Scientist: A glutamate sits on one of the target's helices, among a tyrosine, an alanine, a valine and a leucine, with a loop and strands nearby. The target is an Lrp/AsnC family transcriptional regulator from Rhodosalinus, possibly just one domain, and the binder is a nanobody.

Target: MSTLVFVQLRCKPGTTYQVAEEIVLREIQSELYSTSGEWDLLMKLYIPEGEDVGKFINEKVLDIPGIERSLTTLTFKVF

Starting nanobody: DVQLQASGGGSVQAGGSLRLSCVASQNVSSFILMGWYRQVPGSQRERVALILFGGTEIAGSVEGRFTISRDNAKNSIYLQMNNLKPEDSAVYYCRAFTSRNYWGQGTQVTVSS

Structure prediction before any mutation:
Amino acid sequence: MSTLVFVQLRCKPGTTYQVAEEIVLREIQSELYSTSGEWDLLMKLYIPEGEDVGKFINEKVLDIPGIERSLTTLTFKVF
Amino acid sequence: DVQLQASGGGSVQAGGSLRLSCVASQNVSSFILMGWYRQVPGSQRERVALILFGGTEIAGSVEGRFTISRDNAKNSIYLQMNNLKPEDSAVYYCRAFTSRNYWGQGTQVTVSS
Repeated sequence: MSTLVFVQLRCKPGTTYQVAEEIVLREIQSELYSTSGEWDLLMKLYIPEGEDVGKFINEKVLDIPGIERSLTTLTFKVF
Repeated sequence: DVQLQASGGGSVQAGGSLRLSCVASQNVSSFILMGWYRQVPGSQRERVALILFGGTEIAGSVEGRFTISRDNAKNSIYLQMNNLKPEDSAVYYCRAFTSRNYWGQGTQVTVSS
């Protein structure tokens, strides 16, 4: 069973659209939103069965140019 | 909520041309990504040509032969396919992304030698 996680991203000024495009090109997310506040993007994704969540995020997302900070939120249950 | 209608497929001899169209139910200028993928039975869907905010991307296998364009007034994108080869035979799917993925129903392209 895949693991549902949410990742919030803070992007360097002026790079949010470029970061969003790269995420979409990599086809790793199910949903992607622009958000207000201290985070610029909210991403919903499913981590494949057997994959290390932290390693997956580091390898597939965090090397995108423009990302300054991230916060990964694991989920335990969908109500 | 976004509906995509692909058309323009058909049968053509090698060296021929076809033009695919994809009409969206919403304004196409606001999409992060819109473009074309293709799939041969038994293989994974592969990227063909995309329109992004930063410009266009064309797969190396079709570079110089295929061109993608957008008509915002008609909420449409087009794939002009020239000098078609038998290996271009596939079902071609239109994709759009706003907050999530949307896919059209596909249109068959068959190139005979």

Colleague: Numbering runs sequentially along each chain, with no antibody scheme. Every structure and every effect on binding here is a computer prediction, not a measurement.

Scientist: What happens with tyrosine in place of the binder's Leu33 in CDR1, and isoleucine in place of Arg95 in CDR3?

Colleague: The starting nanobody has no reliable placement on the target, so neither old residue has known partners. Predicted binding is reduced. The mutant is also unplaced, leaving no contacts to explain the loss.

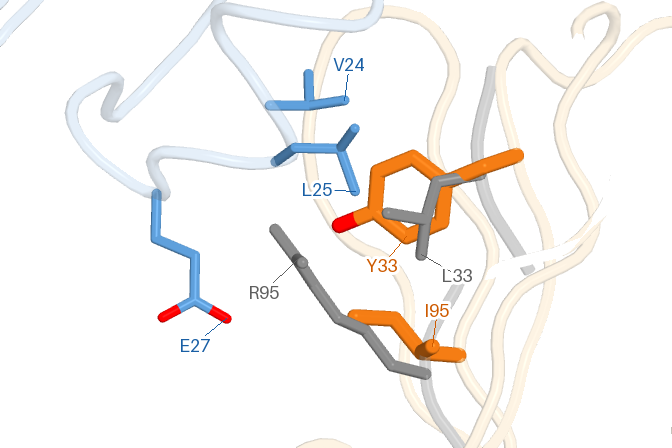
Binder Tyr33 and Ile95 with target Val24, Leu25 and Glu27; old side chains are gray, new ones orange and target residues blue. These views use one predicted model apiece and draw its polar contacts as dashes; the discussion ignores those that don't recur across predictions.

Scientist: And asparagine in place of the binder's Ile32, in CDR1?

Colleague: This edit alone gives a predicted loss. The position may prefer a nonpolar side chain, though no dependable structure supports that.

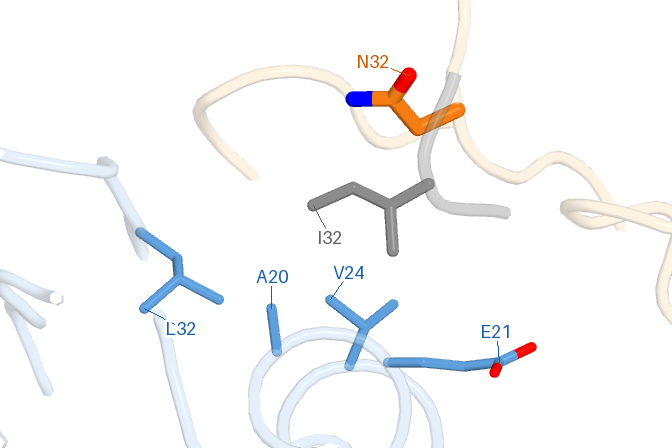
Asparagine at binder position 32, with target Ala20, Glu21, Val24 and Leu32.

Scientist: Leucine in place of Ile32, with tyrosine in place of Leu52 in CDR2?

Colleague: Predicted binding is essentially unchanged, and the docking stays uncertain. The starting sequence remains the working design.

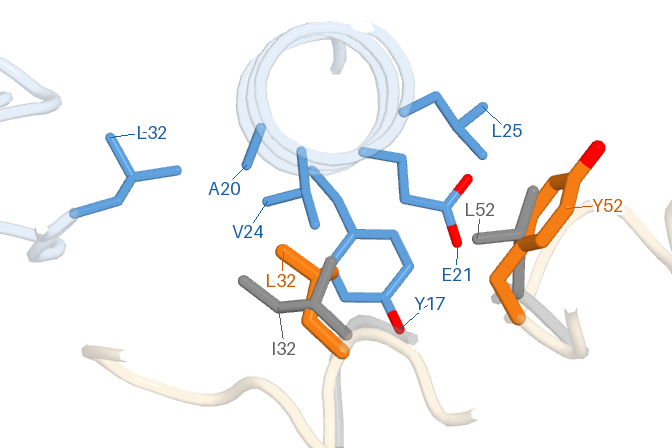
Binder Leu32 and Tyr52, with target Tyr17, Ala20, Glu21, Val24, Leu25 and Leu32.

Scientist: Within CDR3, what about threonine in place of Arg95 and tyrosine in place of Phe97?

Colleague: That mutant is predicted to bind more weakly. It removes a charge and adds a hydroxyl to a ring, but without a trustworthy interface I can't apportion the loss.

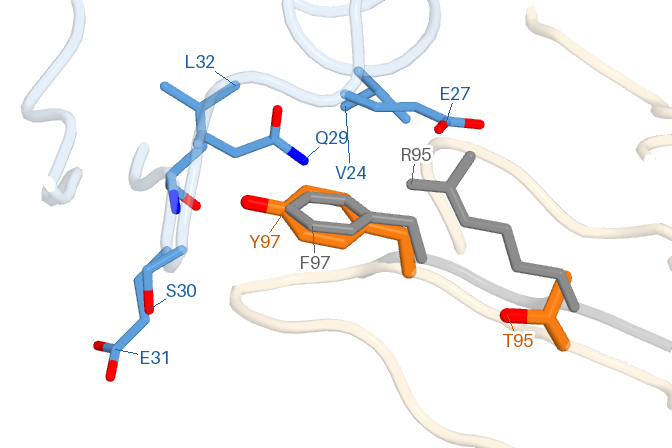
Binder Tyr97 and Thr95, with target Val24, Glu27 and Gln29 through Leu32.

Scientist: Suppose the binder has valine in place of Ile32, phenylalanine in place of Leu52, tyrosine in place of Phe53 and aspartate in place of Ser99?

Colleague: Together they are predicted to destabilize the complex. All three CDRs change and no clear arrangement emerges, so the cause is open.

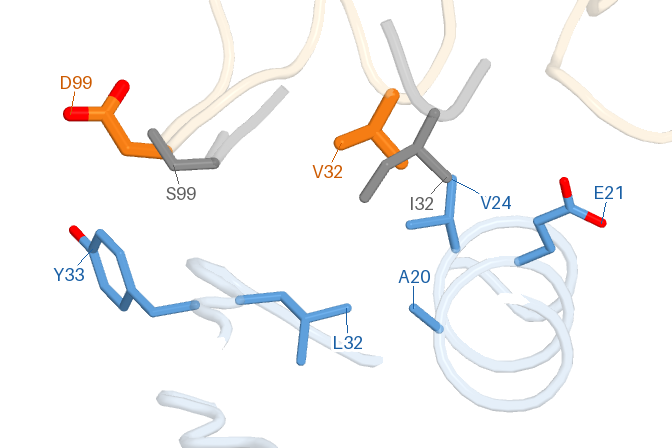
Binder Asp99 and Val32, with target Ala20, Glu21, Val24, Leu32 and Tyr33.

Scientist: Isoleucine in place of Phe53, and threonine in place of Ser99?

Colleague: Both introduce branching next to the binder's backbone. Predicted binding stays about level, with the nanobody's position unresolved.

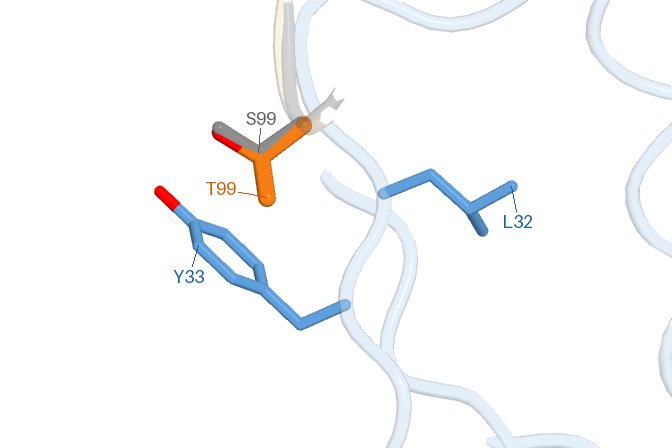
Threonine at binder position 99, with target Leu32 and Tyr33.

Scientist: What does tyrosine in place of Phe97 do by itself?

Colleague: It brings a predicted loss. One added hydroxyl is enough, so it may have contributed when paired with Thr95, though there are no reliable contacts to show why.

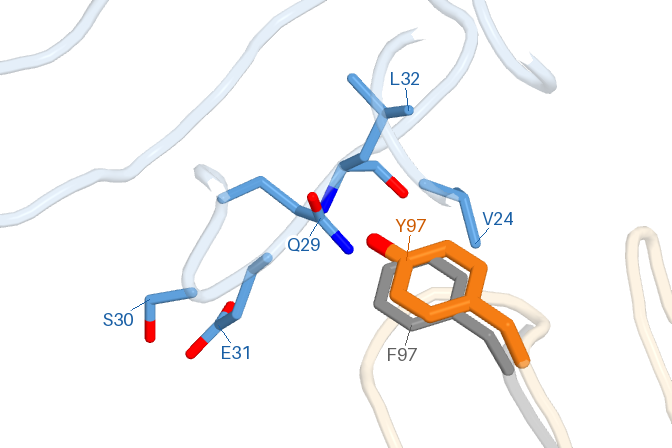
Tyrosine at binder position 97, with target Val24 and Gln29 through Leu32.

Scientist: How about leucine in place of both Ile32 and Phe53, histidine in place of Phe97 and tyrosine in place of Thr98?

Colleague: Predicted binding is about the same. This mutant doesn't dock convincingly either, so that says little about what those binder positions tolerate.

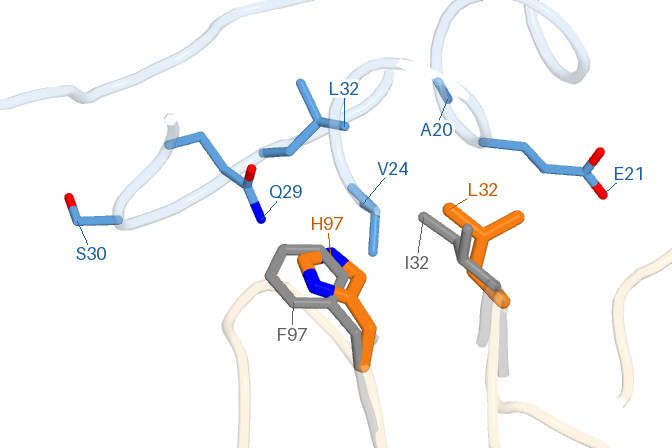
Binder His97 and Leu32, with target Ala20, Glu21, Val24, Gln29, Ser30 and Leu32.

Scientist: In CDR2, valine in place of Leu52 and leucine in place of Phe53?

Colleague: Predicted binding is reduced. Both side chains shrink, perhaps offering less nonpolar surface, but the placement is too uncertain to tell. The working design is still the starting sequence.

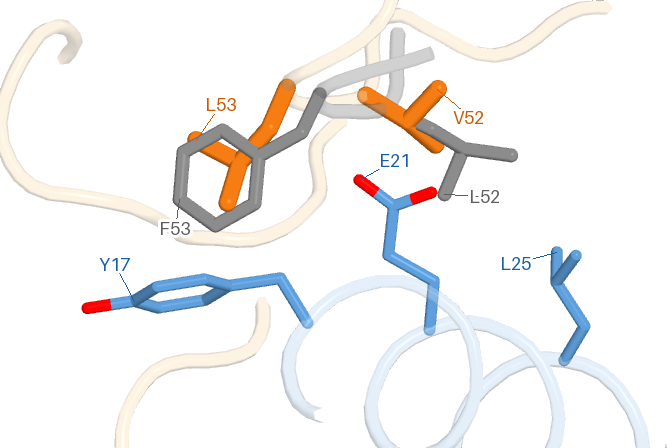
Binder Leu53 and Val52, with target Tyr17, Glu21 and Leu25.

Scientist: Phenylalanine in place of Ile32, and glycine in place of Ser99?

Colleague: Neither old residue has an assignable contact. Predicted binding is improved, and this becomes the working design, now with a defined interface. The binder's Phe32 lies against Ala20, Glu21 and Val24 of the target helix, while its Gly99 forms a backbone-to-backbone hydrogen bond with the target's Leu32, in a strand. Alanine's small side chain plausibly leaves room for the ring, and glycine may let CDR3 approach the strand. Neither edit can take sole credit.

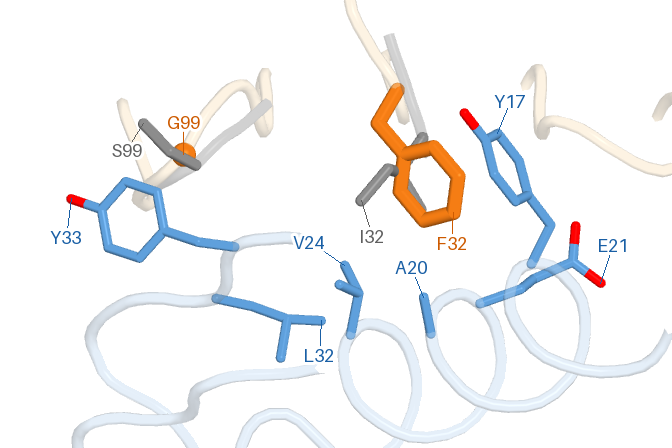
Binder Phe32 and Gly99, with target Tyr17, Ala20, Glu21, Val24, Leu32 and Tyr33.

Scientist: From there, leucine in place of Phe32 and proline in place of Phe53?

Colleague: Phe32 covers that helical patch, while Phe53 rests on the target's Tyr17 and hydrogen-bonds through its backbone to Glu21. The mutant is predicted to bind more weakly and loses its defined placement. Removing two rings may leave too little of the helix covered.

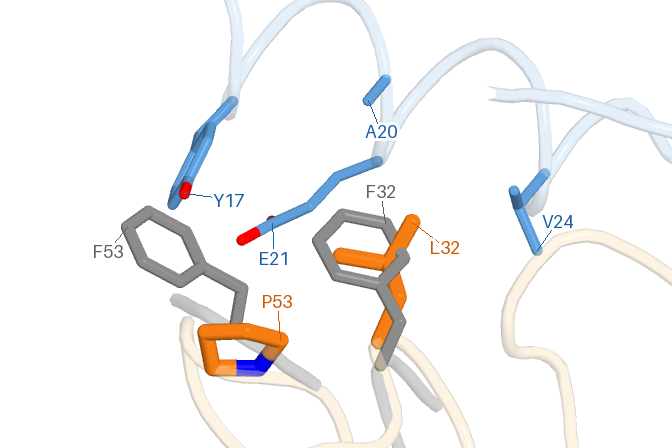
Binder Leu32 and Pro53, with target Tyr17, Ala20, Glu21 and Val24.

Scientist: What of histidine in place of Phe32, isoleucine in place of Leu52, arginine in place of Gly54 and asparagine in place of Gly99?

Colleague: Besides Phe32's patch, this involves Leu52, which lies on the target's Glu21 and Leu25, and the backbone hydrogen bonds from Gly54 to target Glu21 and Gly99 to target Leu32. The predicted loss is large, and no reliable interface remains. A more polar ring may suit the patch poorly, and bulky replacements for the glycines may disturb those bonds.

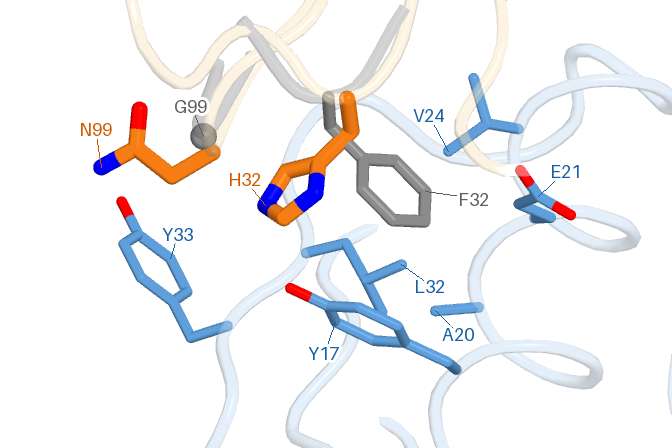
Binder Asn99 and His32, with target Tyr17, Ala20, Glu21, Val24, Leu32 and Tyr33.

Scientist: Tryptophan in place of Leu50, leucine in place of both Phe53 and Phe97, and lysine in place of Arg100?

Colleague: On the target, Leu50 grazes Leu25, Phe53 meets Tyr17 and Glu21, Phe97 nestles against Val24, Gln29 and Leu32, and Arg100 brushes Ser30 and Glu31. These edits are predicted to destabilize the complex greatly, and the docking becomes uncertain. Phe97 spans helix, loop and strand, so shrinking it is one plausible cause among several.

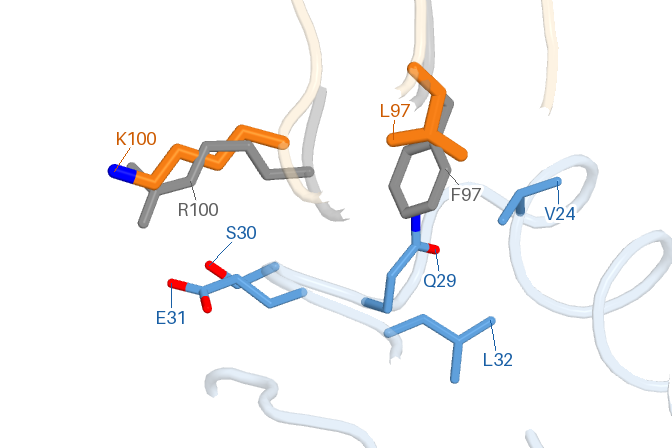
Binder Leu97 and Lys100, with target Val24 and Gln29 through Leu32.

Scientist: And tyrosine in place of Phe32, with lysine in place of Arg100?

Colleague: Phe32 sits on the target's Ala20, Glu21 and Val24, and Arg100 only skims Ser30 and Glu31. Predicted binding is sharply reduced, with no clear placement. The hydroxyl may not fit against the helix, but Lys100 appears in this large loss and the previous one, so it can't be cleared.

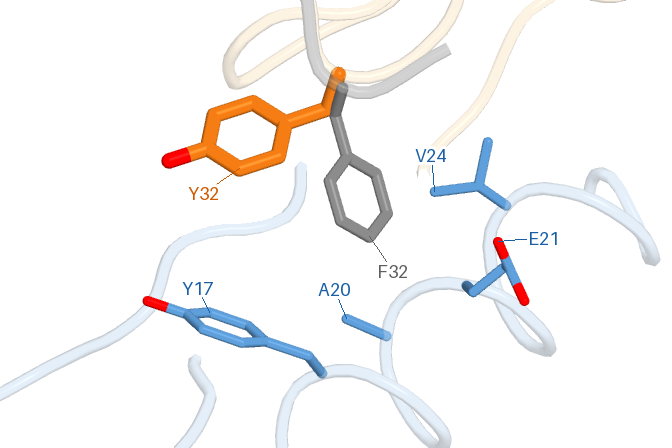
Tyrosine at binder position 32, with target Tyr17, Ala20, Glu21 and Val24.

Scientist: Proline in place of Phe53, with glutamine in place of Arg95?

Colleague: Phe53 has its contacts with target Tyr17 and Glu21, and Arg95 hydrogen-bonds to the backbone of target Val24. The result is a predicted gain, and both edits enter the working design. Pro53 leans on Glu21, while Gln95 has no lasting partner. In the binder's framework, Tyr37 now touches and hydrogen-bonds to target Glu27, and Arg47 bonds to the backbone of target Leu25. A shorter residue at 95 may let the framework settle closer, or proline may stiffen CDR2. Since Pro53 is acceptable here, its earlier loss probably owes more to replacing Phe32.

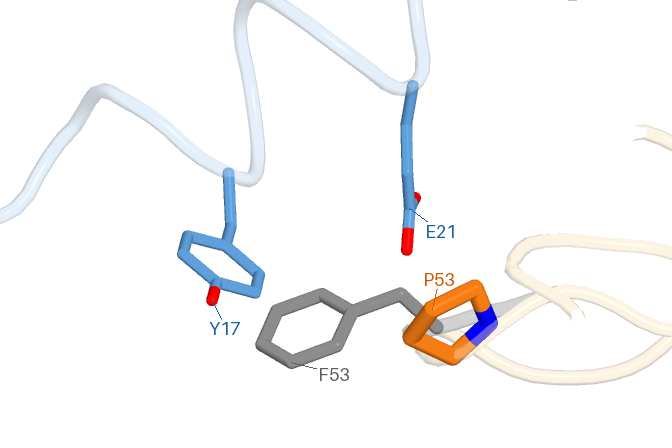
Proline at binder position 53, with target Tyr17 and Glu21.

Scientist: Serine in place of Gly54?

Colleague: Gly54 offers only its backbone hydrogen bond to the target's Glu21. The mutant is predicted to bind more tightly and becomes the working design. Ser54 keeps that bond and adds another from its side chain. A small hydroxyl donor suits a carboxylate, and with just one edit, that extra bond is the likely reason.

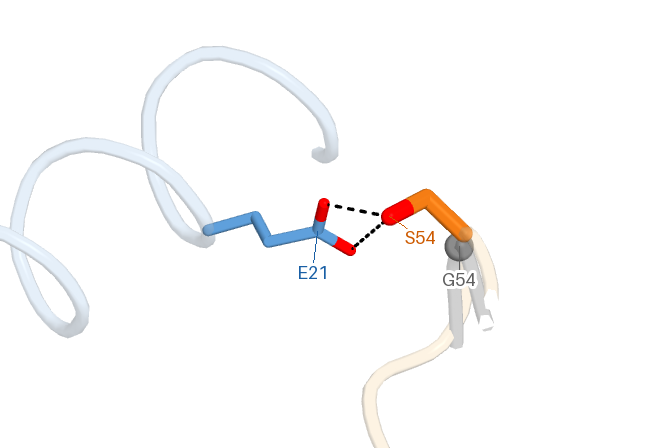
Serine at binder position 54, with target Glu21.

Scientist: What about isoleucine in place of Val28, aspartate in place of Ser30, leucine in place of Met34 and arginine in place of Glu57, all on the binder?

Colleague: The first three, in CDR1, have no persistent target contact, and Glu57 in CDR2 just reaches target Leu25. The set is predicted to stabilize the complex, and all four are carried forward. Arg57 lies against Leu25, and the binder's Arg47 gains contact with target Glu27, while the CDR1 replacements still have no steady partners. Arginine's long stem can cover a leucine, and its charge may suit this acidic surface, but effects on CDR1's shape could also contribute.

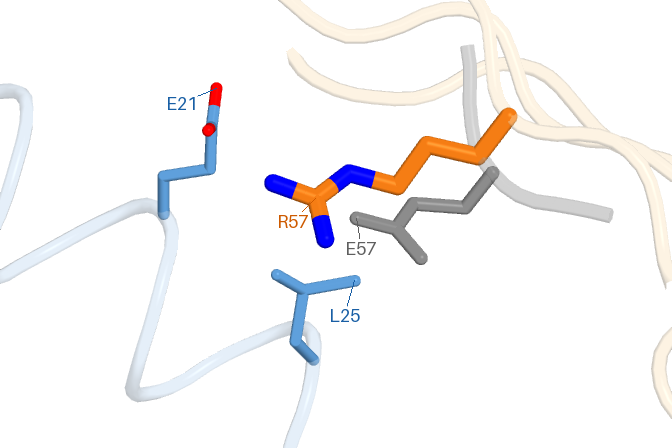
Arginine at binder position 57, with target Glu21 and Leu25.

Scientist: Methionine in place of Phe32, glutamate in place of Leu52, serine in place of Arg57 and threonine in place of Phe97?

Colleague: On the target, Phe32 now covers Tyr17, Ala20, Glu21 and Val24. Leu52 touches Glu21 and Leu25, Arg57 touches Leu25, and Phe97 meets Val24, Gln29, Glu31 and Leu32. Predicted binding is greatly reduced, and the interface is no longer defined. Stripping away nonpolar cover and putting a negative charge near Glu21 could both contribute.

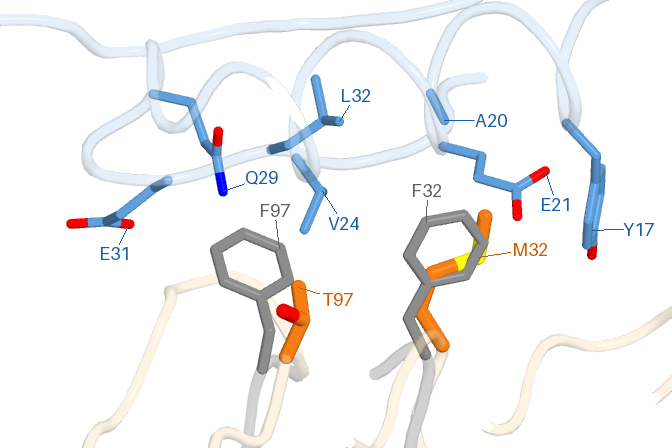
Binder Met32 and Thr97, with target Tyr17, Ala20, Glu21, Val24, Gln29, Glu31 and Leu32.

Scientist: Which design comes out best overall?

Colleague: The working design, with Ile28, Asp30, Phe32, Leu34, Pro53, Ser54, Arg57, Gln95 and Gly99. It is predicted to bind far more tightly than the start, through a confidently modelled interface.

Final nanobody: DVQLQASGGGSVQAGGSLRLSCVASQNISDFFLLGWYRQVPGSQRERVALILPSGTRIAGSVEGRFTISRDNAKNSIYLQMNNLKPEDSAVYYCQAFTGRNYWGQGTQVTVSS

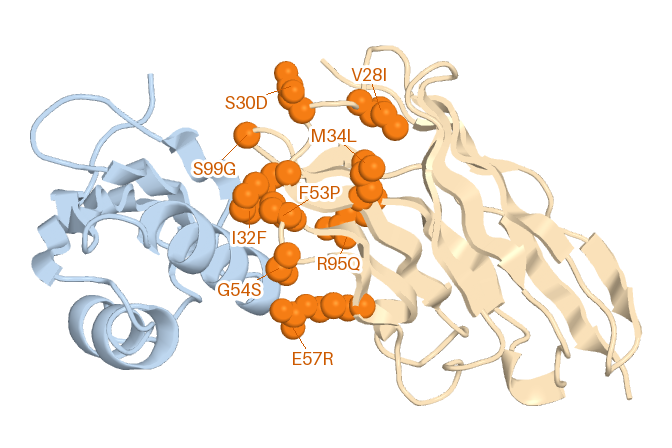
The final complex, with the target pale blue, the binder pale orange and side chains that differ from the start as orange spheres.

Scientist: So what does this target want from a binder?

Colleague: The predictions favor nonpolar cover for its helix: phenylalanine at binder position 32 over Tyr17, Ala20, Glu21 and Val24, leucines at 33 and 52 against Val24 and Leu25 respectively, and Arg57's stem on Leu25. Another phenylalanine, at 97, bridges from helix to strand, where the binder's Gly99 pairs with the backbone of target Leu32.

They also favor hydrogen-bond donors for the target's glutamates: Ser54 for Glu21, and framework Tyr37 and Arg47 for Glu27, with Arg47 forming a salt bridge. They argue against replacing or hydroxylating either phenylalanine, putting an acid near Glu21, or adding bulk at 99, though most of those warnings rest on combined edits.